# Reading an antitoxin's surface through mutations in a minibinder

A tryptophan, with the largest side chain a protein has to offer, sat among the helices, strands and loops of our site. The target was an antitoxin Xre-like helix-turn-helix domain-containing protein from Chitinophagaceae, and its partner was a 94-residue minibinder.

Target sequence: MAKNIKPKKYNTGSPAAVKVDEPVAEYRATKKRLPVVADYPYRKFEKIAALIPFTQKEWSNILHLSERTLQRYSKDNSSFEGIYVDRILQIEQMIQMGLETFTDAEAFYKWLHREKKVLGQVLNFESLYSTQGIQDITDQLGRIQYGVYT

Starting binder: SEEVEKEKAEIRKQLKGIAKKYKTANVDDALILAEQFLPLAIRLAILSEDSYLELVFHYALKQARKLKEAGGDEAFDRYNKIMATSFEKAGVSN

Predicted starting complex, target first:
């Protein structure tokens, strides 16, 4: 049975090249035997962590990995498993949007720590410890960048 | 209130139109658009229940920096005057 493999090339002289996502053909949600997932070593994560002054404890809570595990990954340049990569990519999107909104990472970091009343709920730094909270913060940042379209 | 929600919806419509024009604006046109954008964004933020006003302020500071890079000190000074006027008219001191 064909498994989920990295698409080799079914490109493409197509003008739709503007969407440079990897075409994972019809294998959505397919599941894997030998997952051909791009390696995600700690050094790749480290580049994201350098963008913003989250503490090691805060990263531990965001990723749901112990500080000891993160320290070990740092020492060994270990690769993250896919569920953690998904969270890293989600938080990276949020960080990039925040850096486009705020003049610098320190201002964004301080704002992340404030209690924020958003659409009838309160968001704060601990919101980043869940998928929904990261999305809620990302949505708030999107409102200013896209003219409050929601 | 229903009147507040109507005002917010109208402001969102106007902001969307301004944002579209902003994408192709040169420096002078961007400054004209900022005179329209900032008072509306601040008003919408005041009418909202969340912490949107702080976002508007930081966004404005970022835009001032971008305009300085594109149009020098003249564009920067013009934008800062627009920003100060917009926040003052809304009753928000710097």
């Amino acid at each position: 049975m064909a498994k989920n493999i990295k698409p080799k090339k079914y490109n493409t002289g197509s003008p739709a090249a503007v969407k440079v996502d990897e075409p994972v053909a019809e294998y959505r949600a397919t599941k894997k035997r030998l997952p051909v997932v791009a390696d995600y070593p700690y050094r790749k994560f480290e580049k994201i962590a350098a963008l913003i002054p989250f503490t090691q404890k805060e990263w531990s809570n965001i990723l749901h990995l112990s500080e000891r595990t993160l320290q070990r990954y740092s020492k060994d340049n270990s690769s993250f498993e896919g569920i953690y990569v998904d969270r890293i990519l989600q938080i990276e999107q949020m960080i990039q949007m925040g850096l486009e909104t705020f003049t610098d990472a320190e201002a964004f970091y301080k704002w992340l720590h404030r209690e924020k009343k958003v659409l009838g709920q309160v968001l704060n730094f601990e919101s980043l410890y869940s998928t929904q909270g990261i999305q809620d913060i990302t949505d708030q940042l999107g409102r200013i960048q896209y003219g409050v379209y929601t | 209130s229903e009147e507040v929600e109507k005002e917010k919806a109208e402001i969102r419509k106007q902001l969307k139109g301004i944002a579209k024009k902003y994408k192709t604006a040169n420096v002078d046109d961007a400054l004209i658009l900022a005179e329209q954008f900032l008072p509306l964004a601040i008003r919408l933020a005041i009418l909202s229940e969340d912490s949107y006003l702080e976002l508007v302020f930081h966004y404005a500071l970022k835009q001032a920096r971008k305009l300085k890079e594109a149009g020098g000190d003249e564009a920067f000074d013009r934008y800062n005057k627009i920003m100060a006027t917009s926040f003052e008219k809304a009753g928000v001191s710097n």

Every structure and every effect on binding described here was predicted by computation, not measured. Each step made one mutation in the template, meaning the best binder so far, and was judged against it.

## 1. Y59E

We began on the binder's third helix, where Tyr59 rested against the target's Ile144. Y59E exchanged the ring for a carboxylate.

The predicted effect was strongly negative. No reliable complex emerged, probably because a charged group is a poor partner for isoleucine's hydrocarbon side chain.

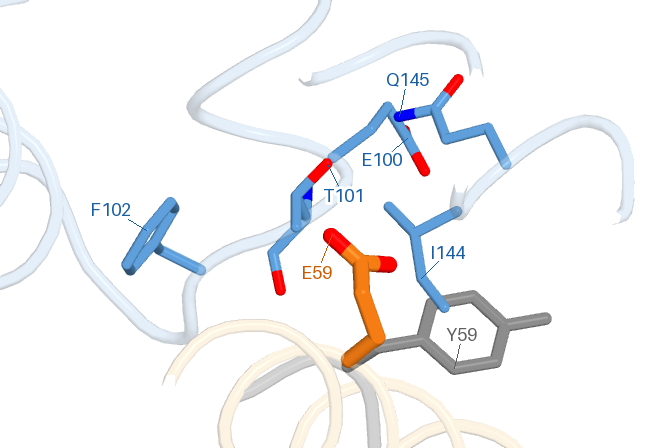
Y59E overlaid on the template's pose near the target's Thr101, Ile144 and Gln145, with the old side chain gray, the new one orange and target residues blue. Here and below, any dashes link polar atoms that lie close in one sampled model; the text counts only contacts that most of the models share.

## 2. L55K

One turn away, the binder's Leu55 nestled among the target's Phe102, Gln140, Leu141 and that tryptophan, Trp111. L55K put a lysine there.

This variant was predicted to bind far more weakly and could not be placed with confidence. Burying a charge in such oily surroundings was the likely cost.

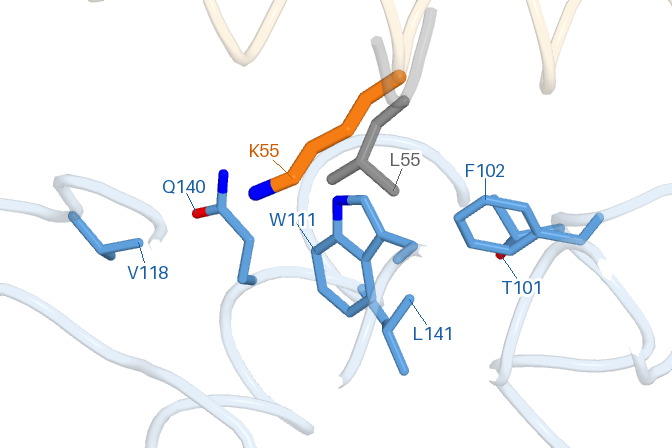
L55K overlaid on the template's pose, with the target's Phe102, Trp111 and Leu141.

## 3. L55V

L55V kept the same position hydrophobic, giving the target's Phe102 and Trp111 a shorter, branched neighbor.

It was predicted to weaken binding greatly, again leaving the pose uncertain. Hydrophobicity alone seemed insufficient: valine may lack leucine's reach, and it is less comfortable in a helix.

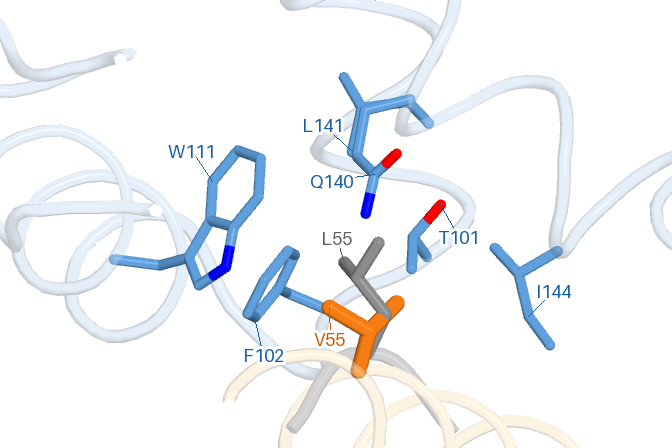
L55V overlaid on the template's pose, with the target's Phe102, Trp111 and Gln140.

## 4. Y59F

Y59F removed just the hydroxyl from the binder's tyrosine beside the target's Ile144.

The predicted effect was positive, and this became the template. In a shifted pose, the ring touched the target's Thr101 and Gln145 as well as Ile144, although the binder's Tyr52 lost its hydrogen bond to the backbone of the target's Arg143. Together with Y59E, this suggested a spot that preferred a wholly nonpolar ring.

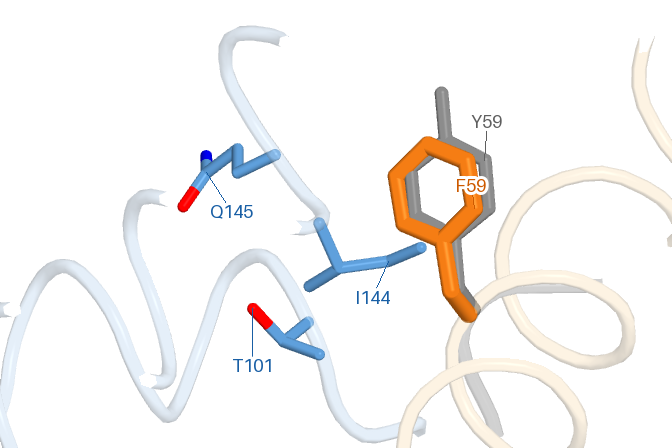
Y59F with the target's Thr101, Ile144 and Gln145.

## 5. S51T

In the loop before the third helix, the binder's Ser51 lay against the target's Lys116. S51T added a methyl group.

The variant was predicted to bind worse. Threonine touched the target's Arg114 and Lys116, and its backbone hydrogen-bonded to Trp111. But the binder moved, and its Leu55 lost contact with that tryptophan, which may have outweighed the gains.

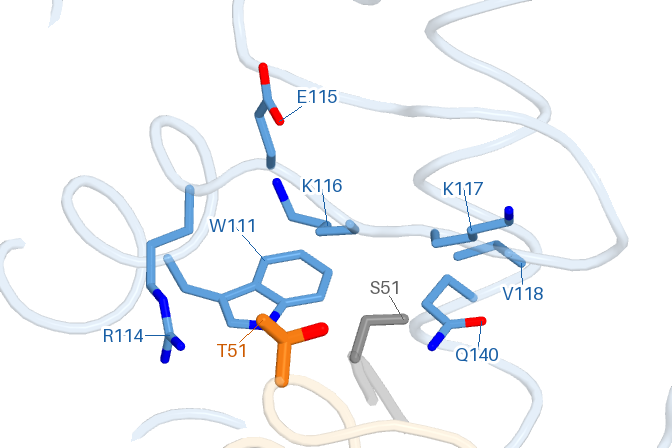
S51T with the target's Trp111, Arg114 and Lys116.

## 6. H58Y

His58, on the binder's third helix, leaned on the target's Phe102. H58Y offered a larger aromatic ring.

Predicted binding was much weaker, and no dependable arrangement was found. Aromatic rings often pair well, but tyrosine may have been too long for this space.

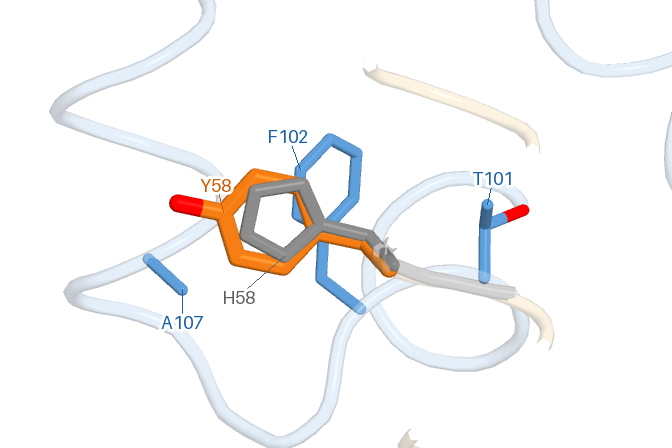
H58Y overlaid on the template's pose, with the target's Thr101, Phe102 and Ala107.

## 7. E54A

On the same helix, the binder's Glu54 lay against the target's Trp111 and formed a salt bridge with its Arg114. E54A trimmed it to a methyl group.

The predicted effect was large and negative, with no convincing complex. Alanine gave up both charge and packing surface, and either loss could have mattered.

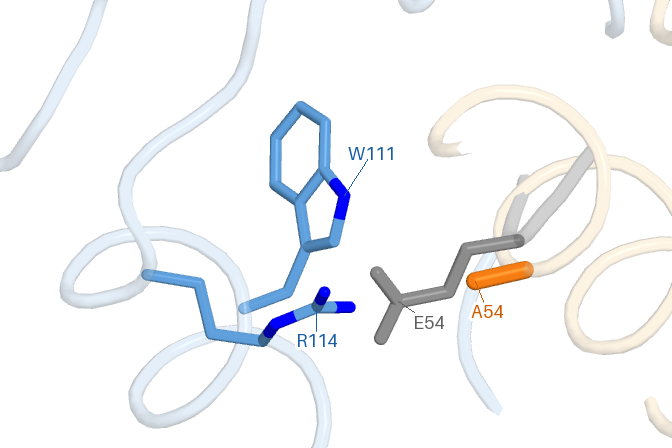
E54A overlaid on the template's pose, with the target's Trp111 and Arg114.

## 8. F37V

From the binder's second helix, Phe37 reached the target's Ile144. F37V substituted a much smaller side chain.

The variant was predicted to bind far worse, and its position was unresolved. The ring may have helped cover Ile144, or supported the binder's own fold.

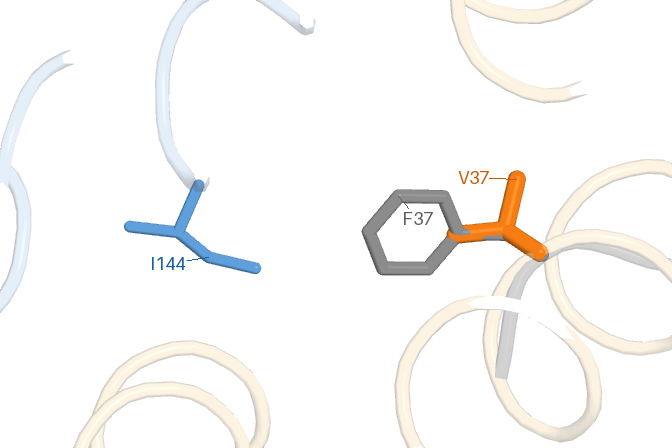
F37V overlaid on the template's pose, with the target's Ile144.

## 9. R12L

Arg12, on the binder's first helix, lay against Tyr149 near the target's C terminus. R12L made it nonpolar.

This was predicted to weaken binding sharply. Leucine only grazed the target's Arg143 and Tyr146. The shifted binder gained hydrogen bonds elsewhere, but its Leu44 and Tyr52 left the target's Tyr149, and its Lys66 lost a salt bridge to the target's Glu100. A long, polar side chain may have suited this edge better.

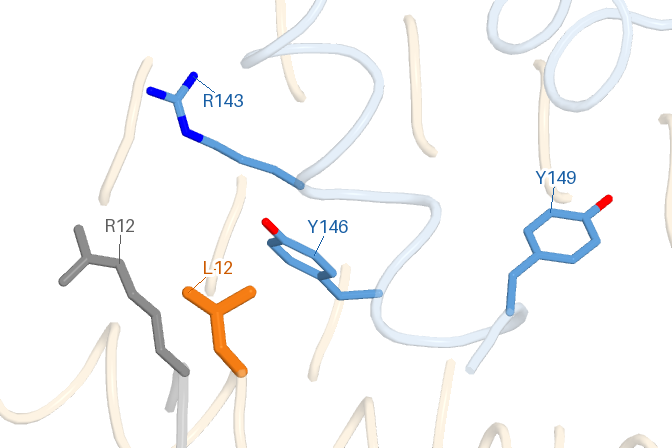
R12L with the target's Arg143, Tyr146 and Tyr149.

## 10. E49G

The binder's Glu49, in the loop, touched Lys117 and Val118 on a target strand. E49G removed its side chain.

The predicted effect was strongly negative, and no trustworthy pose remained. Glycine may have both forfeited packing and loosened the loop.

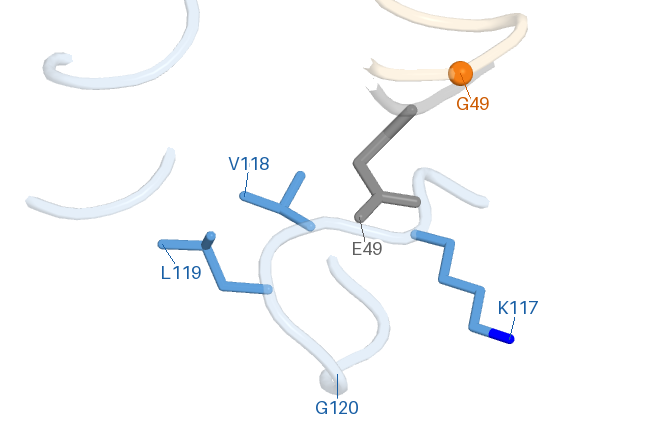
E49G with the target's Lys117, Val118 and Leu119.

## 11. E49L

E49L instead replaced that glutamate with a bulky, uncharged group beside the target's Lys117 and Val118.

It too was predicted to bind far more weakly, with no settled placement. Since bulk was no substitute, glutamate's charge near the lysine may have mattered, although no salt bridge had been modelled there.

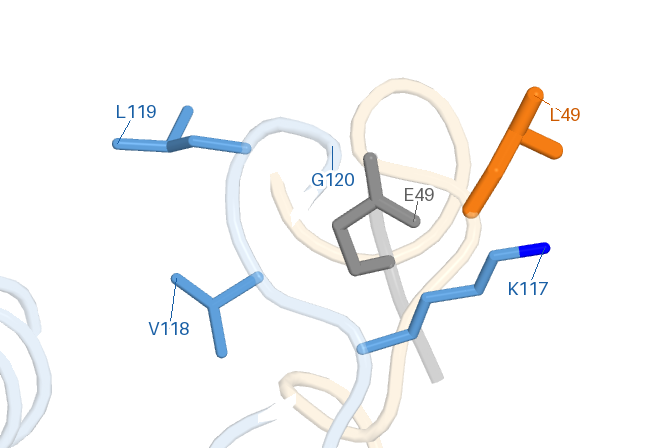
E49L with the target's Lys117, Val118 and Leu119.

## 12. R65P

Farther along the third helix, the binder's Arg65 touched the target's Thr103. R65P introduced a proline.

The variant was predicted to bind worse. Proline made no lasting contact with the target, and new hydrogen bonds elsewhere in the shifted pose did not compensate. Lacking a backbone NH, it may also have strained the helix.

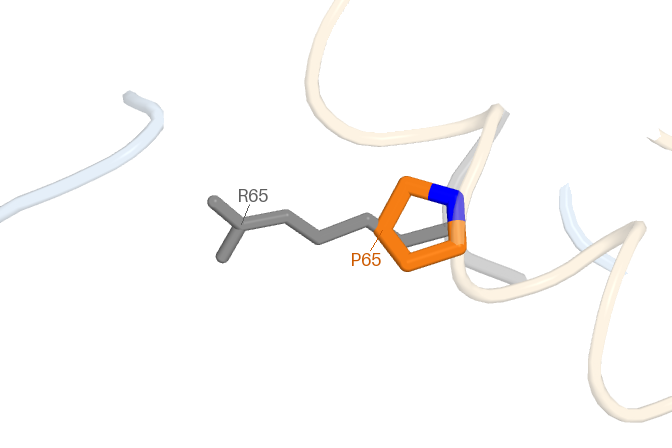
R65P with the template overlaid on the new pose and no target residue near enough to draw.

## 13. L55G

In the current template, the binder's Leu55 touched the target's Thr101, Phe102, Trp111, Gln140, Leu141 and Ile144. L55G deleted the side chain.

Predicted binding weakened drastically, and the complex was no longer well defined. Like lysine and valine, glycine presumably could not provide the nonpolar filling this pocket needed.

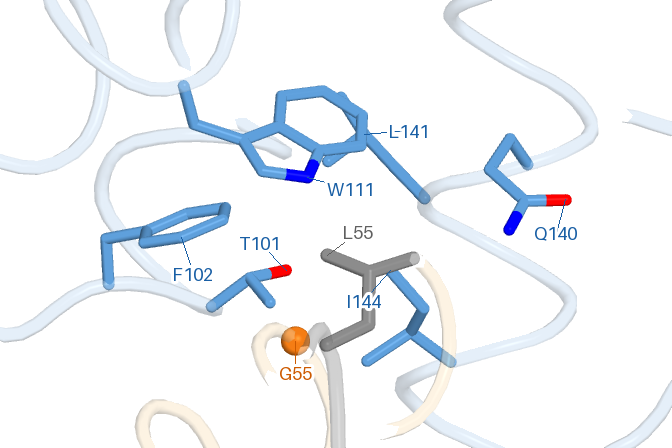
L55G with the target's Phe102, Trp111, Leu141 and Ile144.

## 14. R12Q

R12Q replaced the binder's arginine beside the target's Tyr149 with a neutral, polar side chain.

The predicted effect was neutral, and the template stayed. Glutamine kept the contact with Tyr149, although the binder's Leu44 and Tyr52 lost theirs, while its Phe59 gained a backbone hydrogen bond with the target's Thr101. Positive charge was apparently dispensable here.

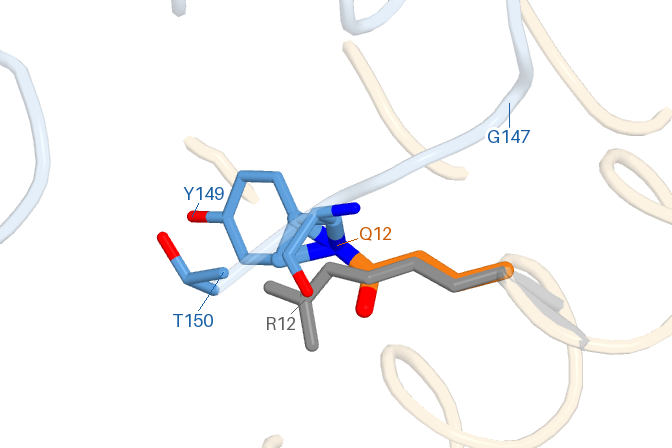
R12Q with the template overlaid on the new pose, near the target's Gly147, Tyr149 and Thr150.

## 15. R12H

R12H put a polar ring in place of that same arginine against the target's Tyr149.

The variant was predicted to bind more weakly. Histidine touched the target's Val148 and hydrogen-bonded to the backbone of Tyr149, so its contacts did not explain the decline. Across the variants here, polarity combined with flexibility seemed to fit best.

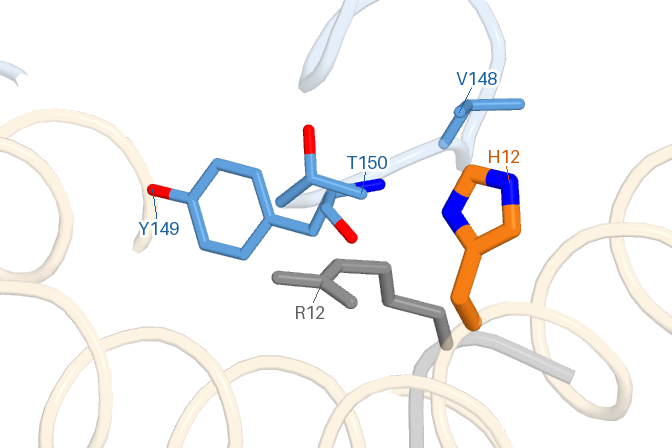
R12H with the target's Val148, Tyr149 and Thr150.

## 16. L44I

Leu44, on the binder's second helix, also rested on the target's Tyr149. L44I moved the side chain's branch point closer to the backbone.

This was predicted to strengthen binding greatly, and it became the template. Isoleucine kept the contact, while the pose shifted: the binder's Lys8 and Ser48 now hydrogen-bonded to the backbone of the target's Thr150, and the binder's Arg12 to that of Tyr149. The new shape probably helped seat the target's tail.

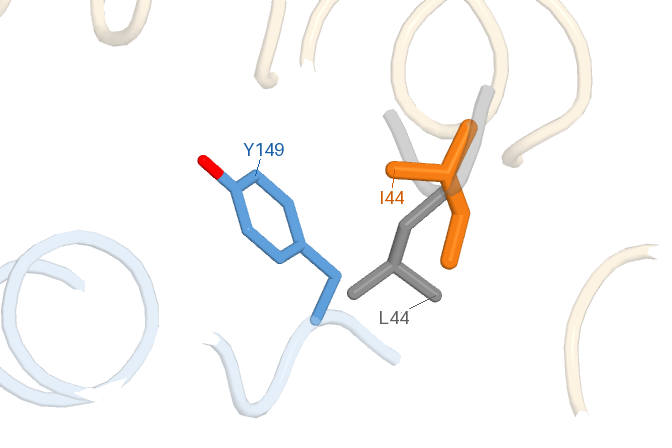
L44I with the target's Tyr149.

## 17. S51T

S51T returned in this new setting. The binder's Ser51 now touched the target's Lys116, hydrogen-bonded to the backbone of Lys117 through both side chain and backbone, and bonded through its backbone to Gln140.

The variant was predicted to bind far worse. Threonine kept only the Lys116 contact, and the binder's Lys8 and Ser48 let go of the target's Thr150. In both settings, the extra methyl seemed to push the binder out of alignment.

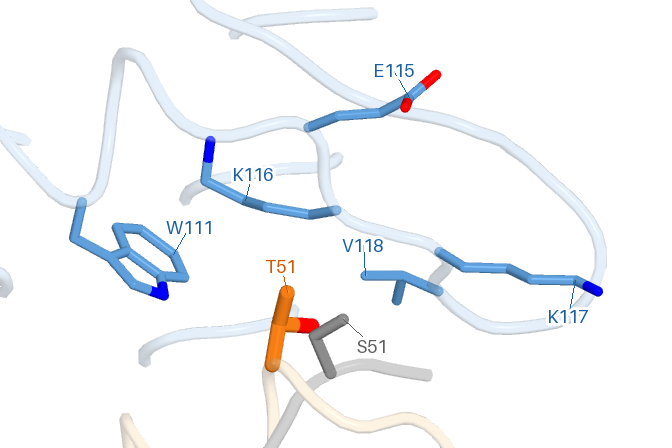
S51T with the template overlaid on the new pose, near the target's Trp111, Lys116 and Lys117.

## What the predictions favored

The best design carried Y59F and L44I. It was predicted to bind far more tightly than the starting binder, with a confidently modelled interface.

Final binder: SEEVEKEKAEIRKQLKGIAKKYKTANVDDALILAEQFLPLAIRIAILSEDSYLELVFHFALKQARKLKEAGGDEAFDRYNKIMATSFEKAGVSN

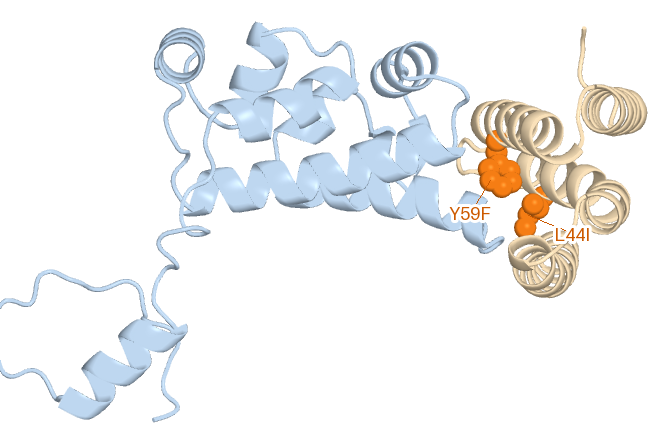
The final complex, with the target pale blue, the binder pale orange and the Y59F and L44I side chains as orange spheres.

At the center, the predictions favored a close nonpolar fit: binder Leu55 against the target's Phe102 and Trp111, and binder Phe59 against its Ile144. Beside them, the binder did best with Glu54 pairing with the target's Arg114, and with the compact His58 on the target's Phe102.

Along the target's strand, the preference was for a small, hydrogen-bonding serine at binder position 51. At the target's tail, it was for isoleucine at binder position 44 against Tyr149, with polar partners for the nearby backbone. Binder position 12 accepted arginine or glutamine. The binder's Phe37 and Glu49 also looked worth keeping, though neither was among the final contacts.

The predictions argued against charge at binder positions 55 and 59, smaller side chains at 37, 54 and 55, added bulk at 51 and 58, glycine or leucine at 49, leucine or histidine at 12, and proline at 65.